The starting design is a 112-residue nanobody (VHH) that finds no well-defined position on its target, a cytochrome b5 heme-binding domain-containing protein from a yeast. All structures here are generated by a model, and all effects on binding are predicted from them rather than measured.

Target sequence: MSESQEQQPAQEPELNEFQKYNASVDRTKLPLFTRAQLQQYNGVDKPELYVAIRGMIYDVTHNSKSYGPGKAYNRLVGRDASRQLGTNKLQLGPNEQLEDEPDNTWYTGDLTEKQNGVVDKWGEFFRKRYKIIGMVVDQERSRK

Starting nanobody: EVQLVESGGGLVQAGGSLRLSCVASGISEDLFHMAWYRQPPGNERDWVATILDDIELYADSVKGRFTVSRDNAKNTLYLQMNSLEPEDTATYYCWDDDEDIWGQGTLVTVSS

Computed backbone of the complex, before any changes:
């Protein structure tokens, strides 16, 4: 008969399996995706569902009830959704594009500190539930 | 095992207000990522509002009229619905992303 261990209140709770996996990721060895490649992982063109936040790609395939075709969060799939999350807009309109980036779902350089905090909170949430499987590589010049 | 039970639906005239409740049982952690959805008669289930930690997100159609909140002491998620319109008529569902669990739904009917 084993007793449950006493726990002290701590600043950092115990990490779950996803958090442990994601903390161990060597970012220099992650597969690299262009935005065009990422776009294919939408549950239609390819069966997998990927969402990127701040350039990190997460595999959300196991939560197709939220991210699958026709579902609430499907508009985040196949792209870096940082801007959509930071602006509280699950679907950006055509007129919310940077001049040289027709589908700007990701650029956060013009967002407020509060809005960037929202993006970072979504990133924390994703790291608790989804594995990091890659990085997006072709987003630097769109901040203009 | 986690279970969600919605309540507070009913018949209300346009311009009125209702507060929906979703009580969670079997929860060992805070209600971290939860959402309200609604299914209008003859239509698909649509997203309404999400609470993620201290962050609230709203569908454009309800922004400014609906407020999501929670009471961790009671393991209860709320949806305060103000300035109701006939287009808000639907069965409202509470959803827990972590467990992929839906409640049974509560019917809201807004008459003109």
């Amino acid at each position: 008969m084993s007793e449950s261990q006493e726990q002290q209140p701590a600043q950092e709770p115990e990490l779950n399996e996803f958090q442990k996996y994601n903390a161990s990721v060597d970012r220099t060895k992650l597969p690299l995706f262009t935005r065009a490649q990422l776009q294919q992982y939408n549950g239609v063109d390819k069966p997998e569902l990927y969402v990127a936040i701040r350039g990190m790609i997460y595999d959300v395939t196991h939560n197709s009830k939220s991210y699958g075709p026709g579902k609430a969060y499907n508009r985040l799939v196949g792209r870096d959704a940082s801007r959509q999350l930071g602006t509280n807009k699950l679907q950006l309109g055509p007129n919310e594009q940077l001049e040289d980036e027709p589908d700007n779902t990701w650029y956060t350089g013009d967002l407020t500190e509060k809005q960037n905090g929202v993006v970072d909170k979504w990133g924390e949430f994703f790291r608790k539930r989804y594995k990091i499987i890659g990085m997006v590589v072709d987003q630097e010049r769109s901040r203009k | 095992e986690v279970q969600l039970v919605e309540s507070g639906g009913g018949l209300v005239q346009a311009g009125g207000s209702l507060r929906l409740s979703c009580v969670a049982s079997g929860i060992s952690e805070d209600l971290f990522h939860m959402a309200w959805y609604r299914q209008p008669p003859g239509n698909e289930r649509d997203w309404v509002a999400t609470i993620l930690d201290d962050i609230e997100l709203y569908a454009d159609s309800v922004k400014g009229r609906f407020t999501v909140s929670r009471d961790n002491a009671k393991n209860t998620l709320y949806l305060q619905m103000n300035s109701l319109e006939p287009e808000d008529t639907a069965t409202y569902y509470c959803w827990d992303d972590d467990e992929d669990i839906w409640g049974q739904g509560t019917l809201v009917t807004v008459s003109s």

Residues are numbered sequentially along each chain, not by an antibody scheme. Each variant is made from the best design so far, called the reference, and is compared with it.

With D97N, the binder is predicted to grip the target worse than the starting design does. The change, in CDR3, swaps a carboxylate for a neutral amide of nearly the same size. Neither design settles into a reliable pose, so there are no contacts to explain the difference. The starting design remains the reference.

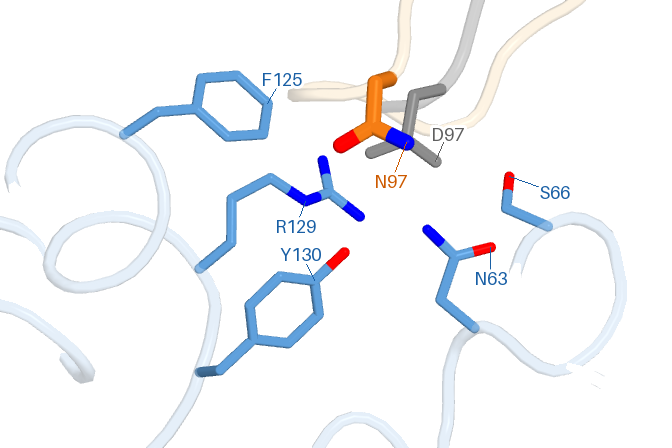
D97N with target Asn63, Ser66 and Arg129, showing the old side chain in gray, the new one in orange and target residues in blue. Here and below, any dashes link polar atoms that lie close in one sampled model; only those that persist from model to model count as bonds in the text.

Carrying L31D/D97E, the binder forms a modelled interaction that is stronger than that of the reference. It now has a defined pose, in which Asp31 in CDR1 makes a salt bridge with target Lys128 and Glu97 in CDR3 hydrogen-bonds to target Asn63. Aspartate offers the lysine a complementary charge that leucine lacks, and glutamate reaches one methylene farther than the aspartate it replaces. Either could help to locate the binder, and their shares cannot be separated here. Both changes are carried forward.

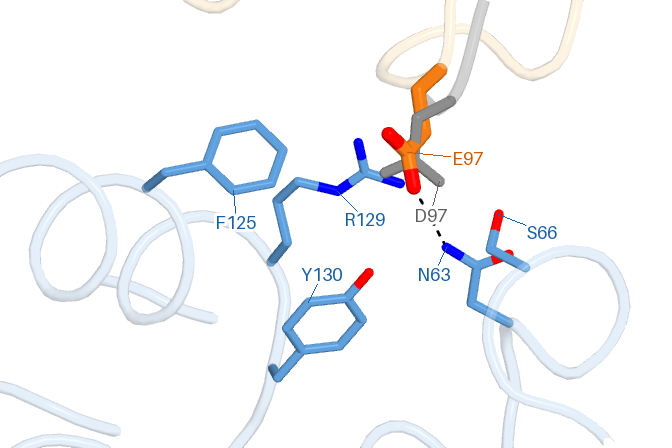
D97E with target Asn63, Ser66, Phe125, Arg129 and Tyr130.

The predicted effect of E97L on binding is strongly detrimental. The CDR3 glutamate gives up its hydrogen bond to target Asn63, and the binder as a whole can no longer be placed reliably. A leucine side chain cannot accept a hydrogen bond, so it is probably a poor partner for this polar part of the target. Glu97 stays.

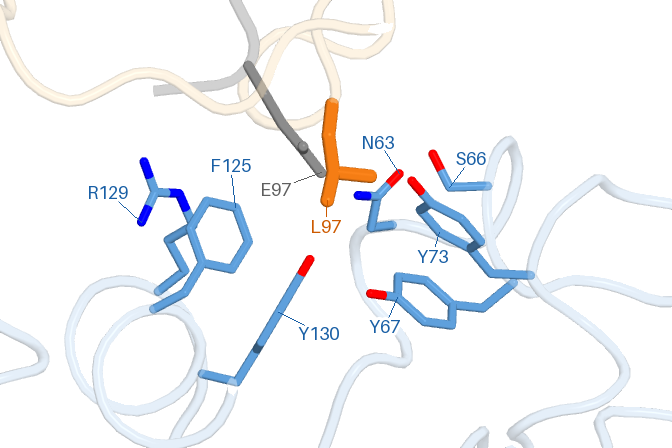
E97L with target Asn63, Ser66, Tyr73 and Arg129.

Computed affinity for the target after L52I/D100S is reduced. In the reference, Leu52 in CDR2 rests against target Trp122 and Phe125, while Asp100 in CDR3 lies against target Lys65 and forms a salt bridge with it. The variant has no dependable pose. Isoleucine branches closer to the backbone and may fit the aromatic rings differently, and serine cannot keep the salt bridge, so either change could be responsible. Neither is kept.

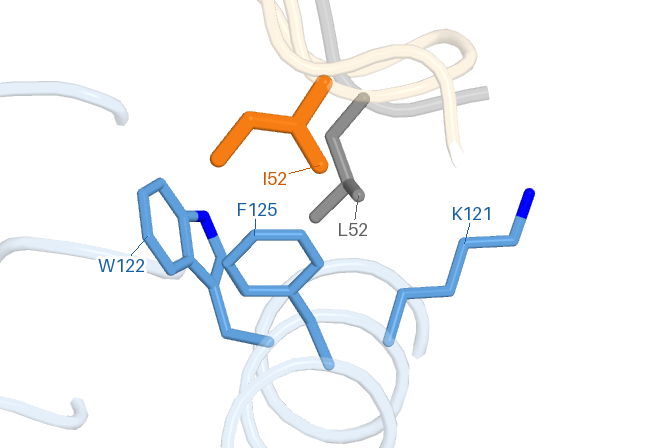
L52I with target Lys121, Trp122 and Phe125.

With L52V/E56R, both in CDR2, the binder is expected to grip the target about the same. Val52 still meets target Trp122 and Phe125, so branching near the backbone does not in itself prevent that contact. Arg56 has no lasting partner on the target, whereas Glu56 makes a backbone hydrogen bond to target Asn88. Elsewhere, the binder's framework Lys63 is no longer close to the like charge of target Lys89. A lost bond and a relieved repulsion may offset each other. The reference is unchanged.

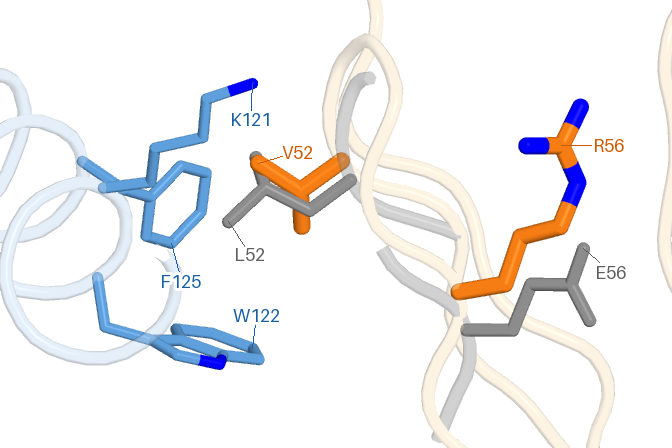
L52V/E56R with target Lys121, Trp122 and Phe125.

Carrying E56T, the binder forms an interaction that is predicted to be stronger than that of the reference. Thr56 keeps the backbone hydrogen bond to target Asn88, and its CDR2 neighbor Leu57 gains a hydrophobic contact with target Leu90. Since the contact at position 56 is the same, the benefit may be indirect, with the shorter, uncharged side chain letting the loop settle more closely on the target. This variant becomes the reference.

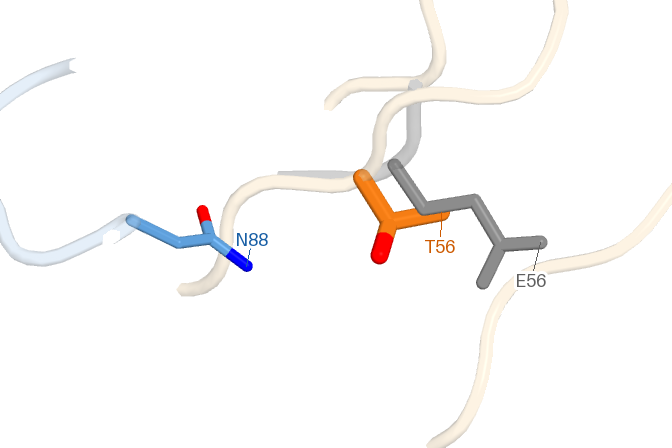
E56T with target Asn88.

The effect of D100Q on modelled binding is detrimental. Asp100 in CDR3 has both close contact and a salt bridge with target Lys65, whereas the neutral Gln100 only grazes target Asn63 and Lys65. The interface also shifts elsewhere: binder Asp31 comes against target Phe125 and binder His33 gains a hydrogen bond to target Tyr73, while framework Trp47 loses its contact with that tyrosine. In this setting the gains apparently do not make up for the losses, and the reference keeps Asp100.

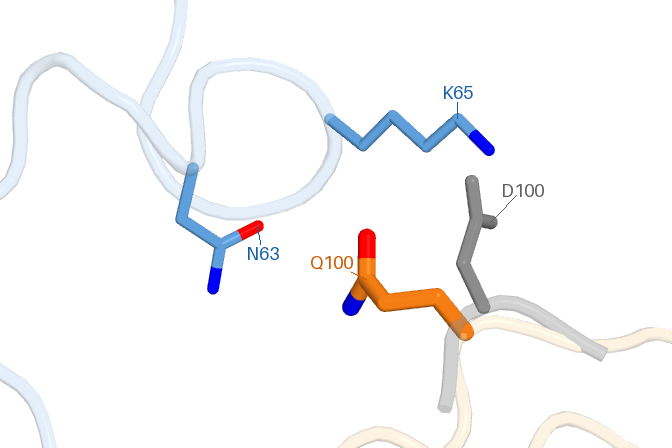
D100Q with target Asn63 and Lys65, the old binder laid onto the new pose.

Predicted affinity after H33Y/L57P is sharply reduced. In the reference, His33 in CDR1 leans on target Phe125, and Leu57 in CDR2 sits against target Asn88 and Leu90. The variant has no clear way of docking. Tyrosine may be too bulky at position 33, while proline removes the projecting leucine side chain and restricts the backbone. The loss cannot be assigned to one change, and both are dropped.

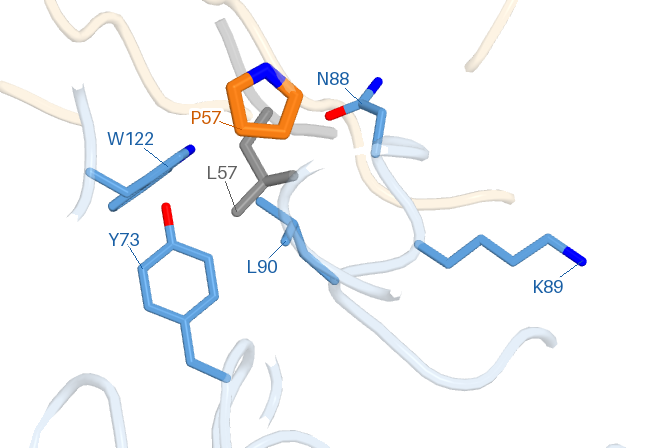
L57P with target Tyr73, Asn88, Leu90 and Trp122.

With H33V, the binder is predicted to grip the target better. The new CDR1 residue does little directly: where histidine lies against target Phe125, valine only brushes target Arg129. The gains appear elsewhere, as binder Tyr58 makes a backbone hydrogen bond to target Asn88, and binder Lys63 contacts that same asparagine and hydrogen-bonds to the backbone of target Thr87. A smaller side chain at position 33 plausibly gives the rest of the binding face room to seat itself. Val33 joins the reference.

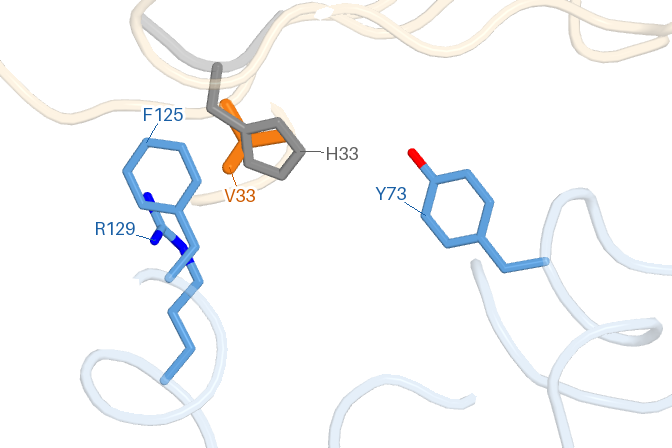
H33V with target Tyr73, Phe125 and Arg129.

Carrying L57F/E97P, the binder forms a computed interaction far weaker than that of the reference. By this stage Leu57 in CDR2 touches target Asn88, Leu90 and Trp122, and Glu97 in CDR3 hydrogen-bonds to target Asn63 and Tyr73. With both replaced, the pose becomes uncertain. The rigid phenyl ring may not fit where leucine does, and proline both removes the carboxylate and constrains its loop. Either could account for the result, and neither is carried forward.

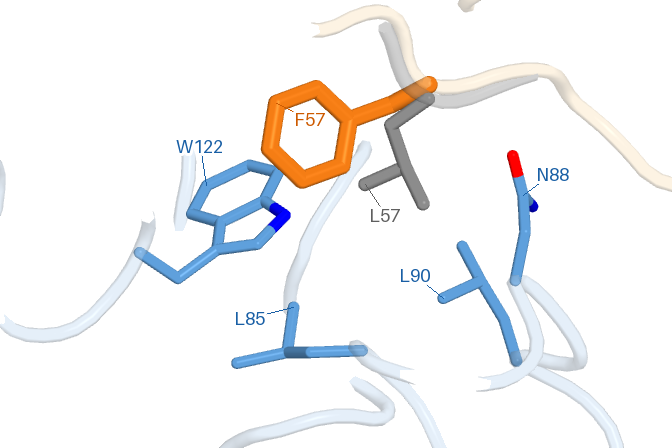
L57F with target Leu85, Asn88, Leu90 and Trp122, the variant laid onto the earlier design's pose.

The predicted effect of D31F on binding is neutral. The salt bridge from this CDR1 position to target Lys128 is gone, and the new ring instead lies against target Phe125 and Lys128. Lysine has a hydrocarbon stem as well as a charged tip, so it can partner either an aromatic ring or an acid. Here one kind of contact seems to compensate for the other. The reference retains Asp31.

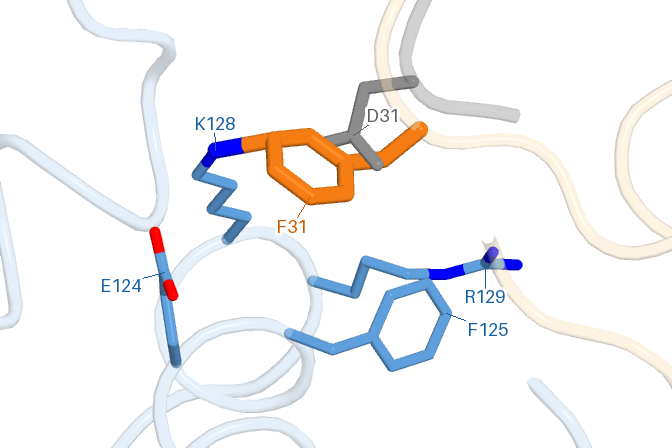
D31F with target Glu124, Phe125, Lys128 and Arg129.

Expected affinity after I55K/Y58L, both in CDR2, is greatly reduced. In the reference, Ile55 nestles against target Lys121 and Trp122, and Tyr58 makes its backbone hydrogen bond to target Asn88. The variant lacks a settled pose. Lysine at position 55 would bring a positive charge near a target lysine, and leucine at position 58 could alter how the loop is supported. The two possibilities are not separated, and both changes are discarded.

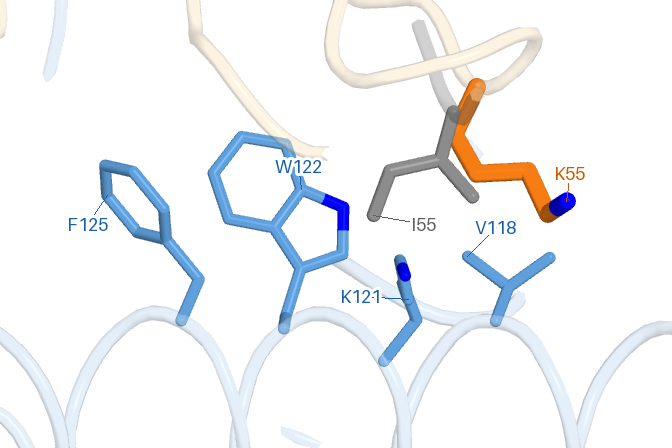
I55K with target Val118, Lys121, Trp122 and Phe125.

With L57Q, the binder is modelled to grip the target far worse. Leu57 in CDR2 fits against target Asn88, Leu90 and Trp122, and this single change is enough to leave the binder without a reliable placement. Glutamine is not much different in size but ends in a polar amide, which is costly to bury without hydrogen-bond partners. That suggests nonpolar character matters at this position. Leu57 stays.

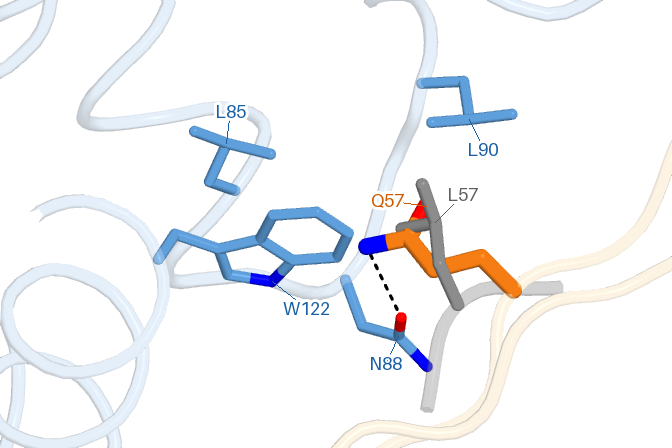
L57Q with target Leu85, Asn88, Leu90 and Trp122.

Carrying L57M/E97D, the binder forms a predicted interaction that is weaker than that of the reference. Met57 in CDR2 keeps target Asn88 and Leu90 but trades Trp122 for Tyr73. Asp97 in CDR3 hydrogen-bonds to target Asn63 and Ser66 instead of Asn63 and Tyr73, and adds a salt bridge and a backbone hydrogen bond with target Arg129. However, binder Ile55 loses contact with target Trp122, and the hydrogen bonds from binder Tyr58 and Lys63 to target Asn88 and Thr87 disappear. The losses around CDR2 seem to outweigh the new polar contacts, though which change causes them is unclear. Neither is kept.

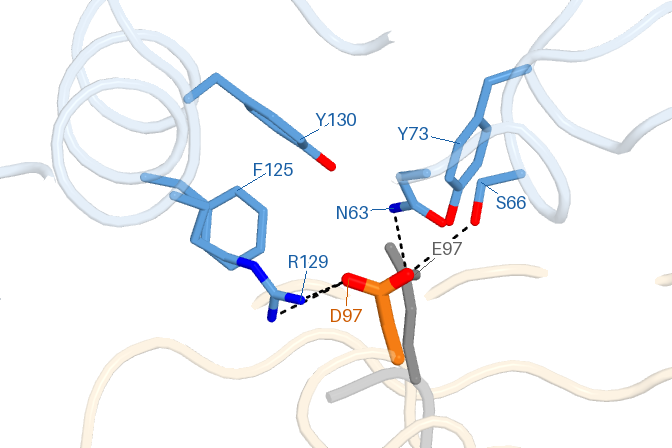
E97D with target Asn63, Ser66, Tyr73 and Arg129.

The computed effect of F32Y/D100Q on binding is strongly favorable. Tyr32 in CDR1, like the phenylalanine before it, only skims target Arg129. In CDR3, Gln100 hydrogen-bonds to target Asn63, replacing an aspartate that by now touches target Lys65 without a salt bridge. Binder Asp31, Val33 and Asp98 gain close contact with target Lys128, Trp122 and Arg129, respectively. Meanwhile binder Leu57 leaves target Leu90 and Trp122, and binder Tyr58 loses its bond to target Asn88. D100Q alone lowers predicted binding in the earlier reference, so the difference may come from Tyr32, from Val33, or from there being no salt bridge left to lose. Both changes are carried forward.

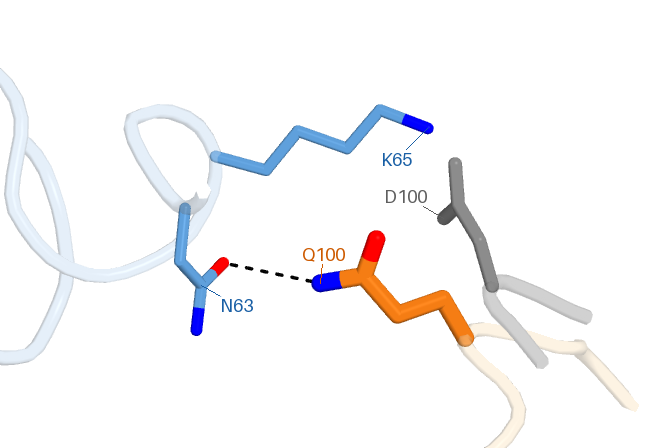
D100Q with target Asn63 and Lys65.

This last variant is the best design overall. It carries L31D/F32Y/H33V/E56T/D97E/D100Q, has a confidently modelled interface, and is predicted to bind far better than the starting design.

Final nanobody: EVQLVESGGGLVQAGGSLRLSCVASGISEDDYVMAWYRQPPGNERDWVATILDDITLYADSVKGRFTVSRDNAKNTLYLQMNSLEPEDTATYYCWDEDEQIWGQGTLVTVSS

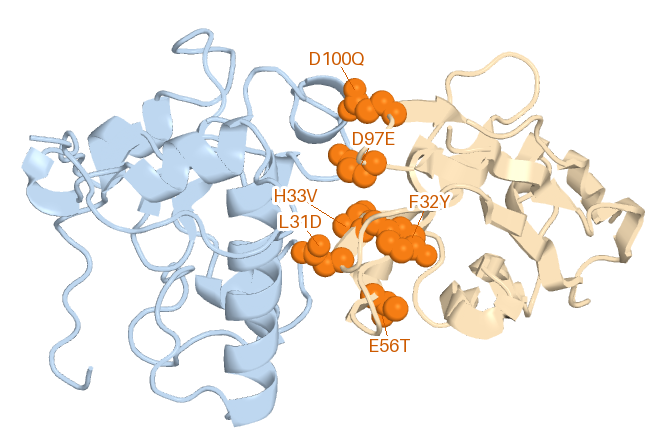
The whole final complex, with the target in pale blue, the binder in pale orange and the side chains that differ from the start as orange spheres.

Against this target, the predictions favor a binder with a nonpolar center that covers the helix bearing target Trp122 and Phe125. Binder Val33 and Leu52 meet both rings, and Ile55 lies across target Val118, Lys121 and Trp122. Valine is preferred to histidine at position 33, and it appears tolerable at 52 alongside E56R. Framework Trp47 extends the contact over target Ala72, Tyr73 and Leu90, and binder Thr50 hydrogen-bonds to that tyrosine. Threonine is favored over glutamate at 56. Leucine is the best-supported choice at 57, although in the final pose it rests only on target Asn88.

Around this center, the predictions favor acidic and hydrogen-bonding side chains. Binder Asp31, Asp53, Asp60 and Asp98 pair with target Lys128, Lys121, Arg75 and Arg129, respectively. Of these, only position 31 is varied, and phenylalanine does about as well there. In CDR3, Glu97 bonds to target Asn63 and Ser66, and Gln100 also reaches Asn63, though glutamine is favored only in the design that also has Tyr32 and Val33.

The clearest changes to avoid, on these predictions, are leucine at the polar position 97 and glutamine at the nonpolar position 57. Proline at either position, large rings at 33 or 57, lysine at 55 and leucine at 58 also call for caution, though each appears only as half of a strongly disfavored pair.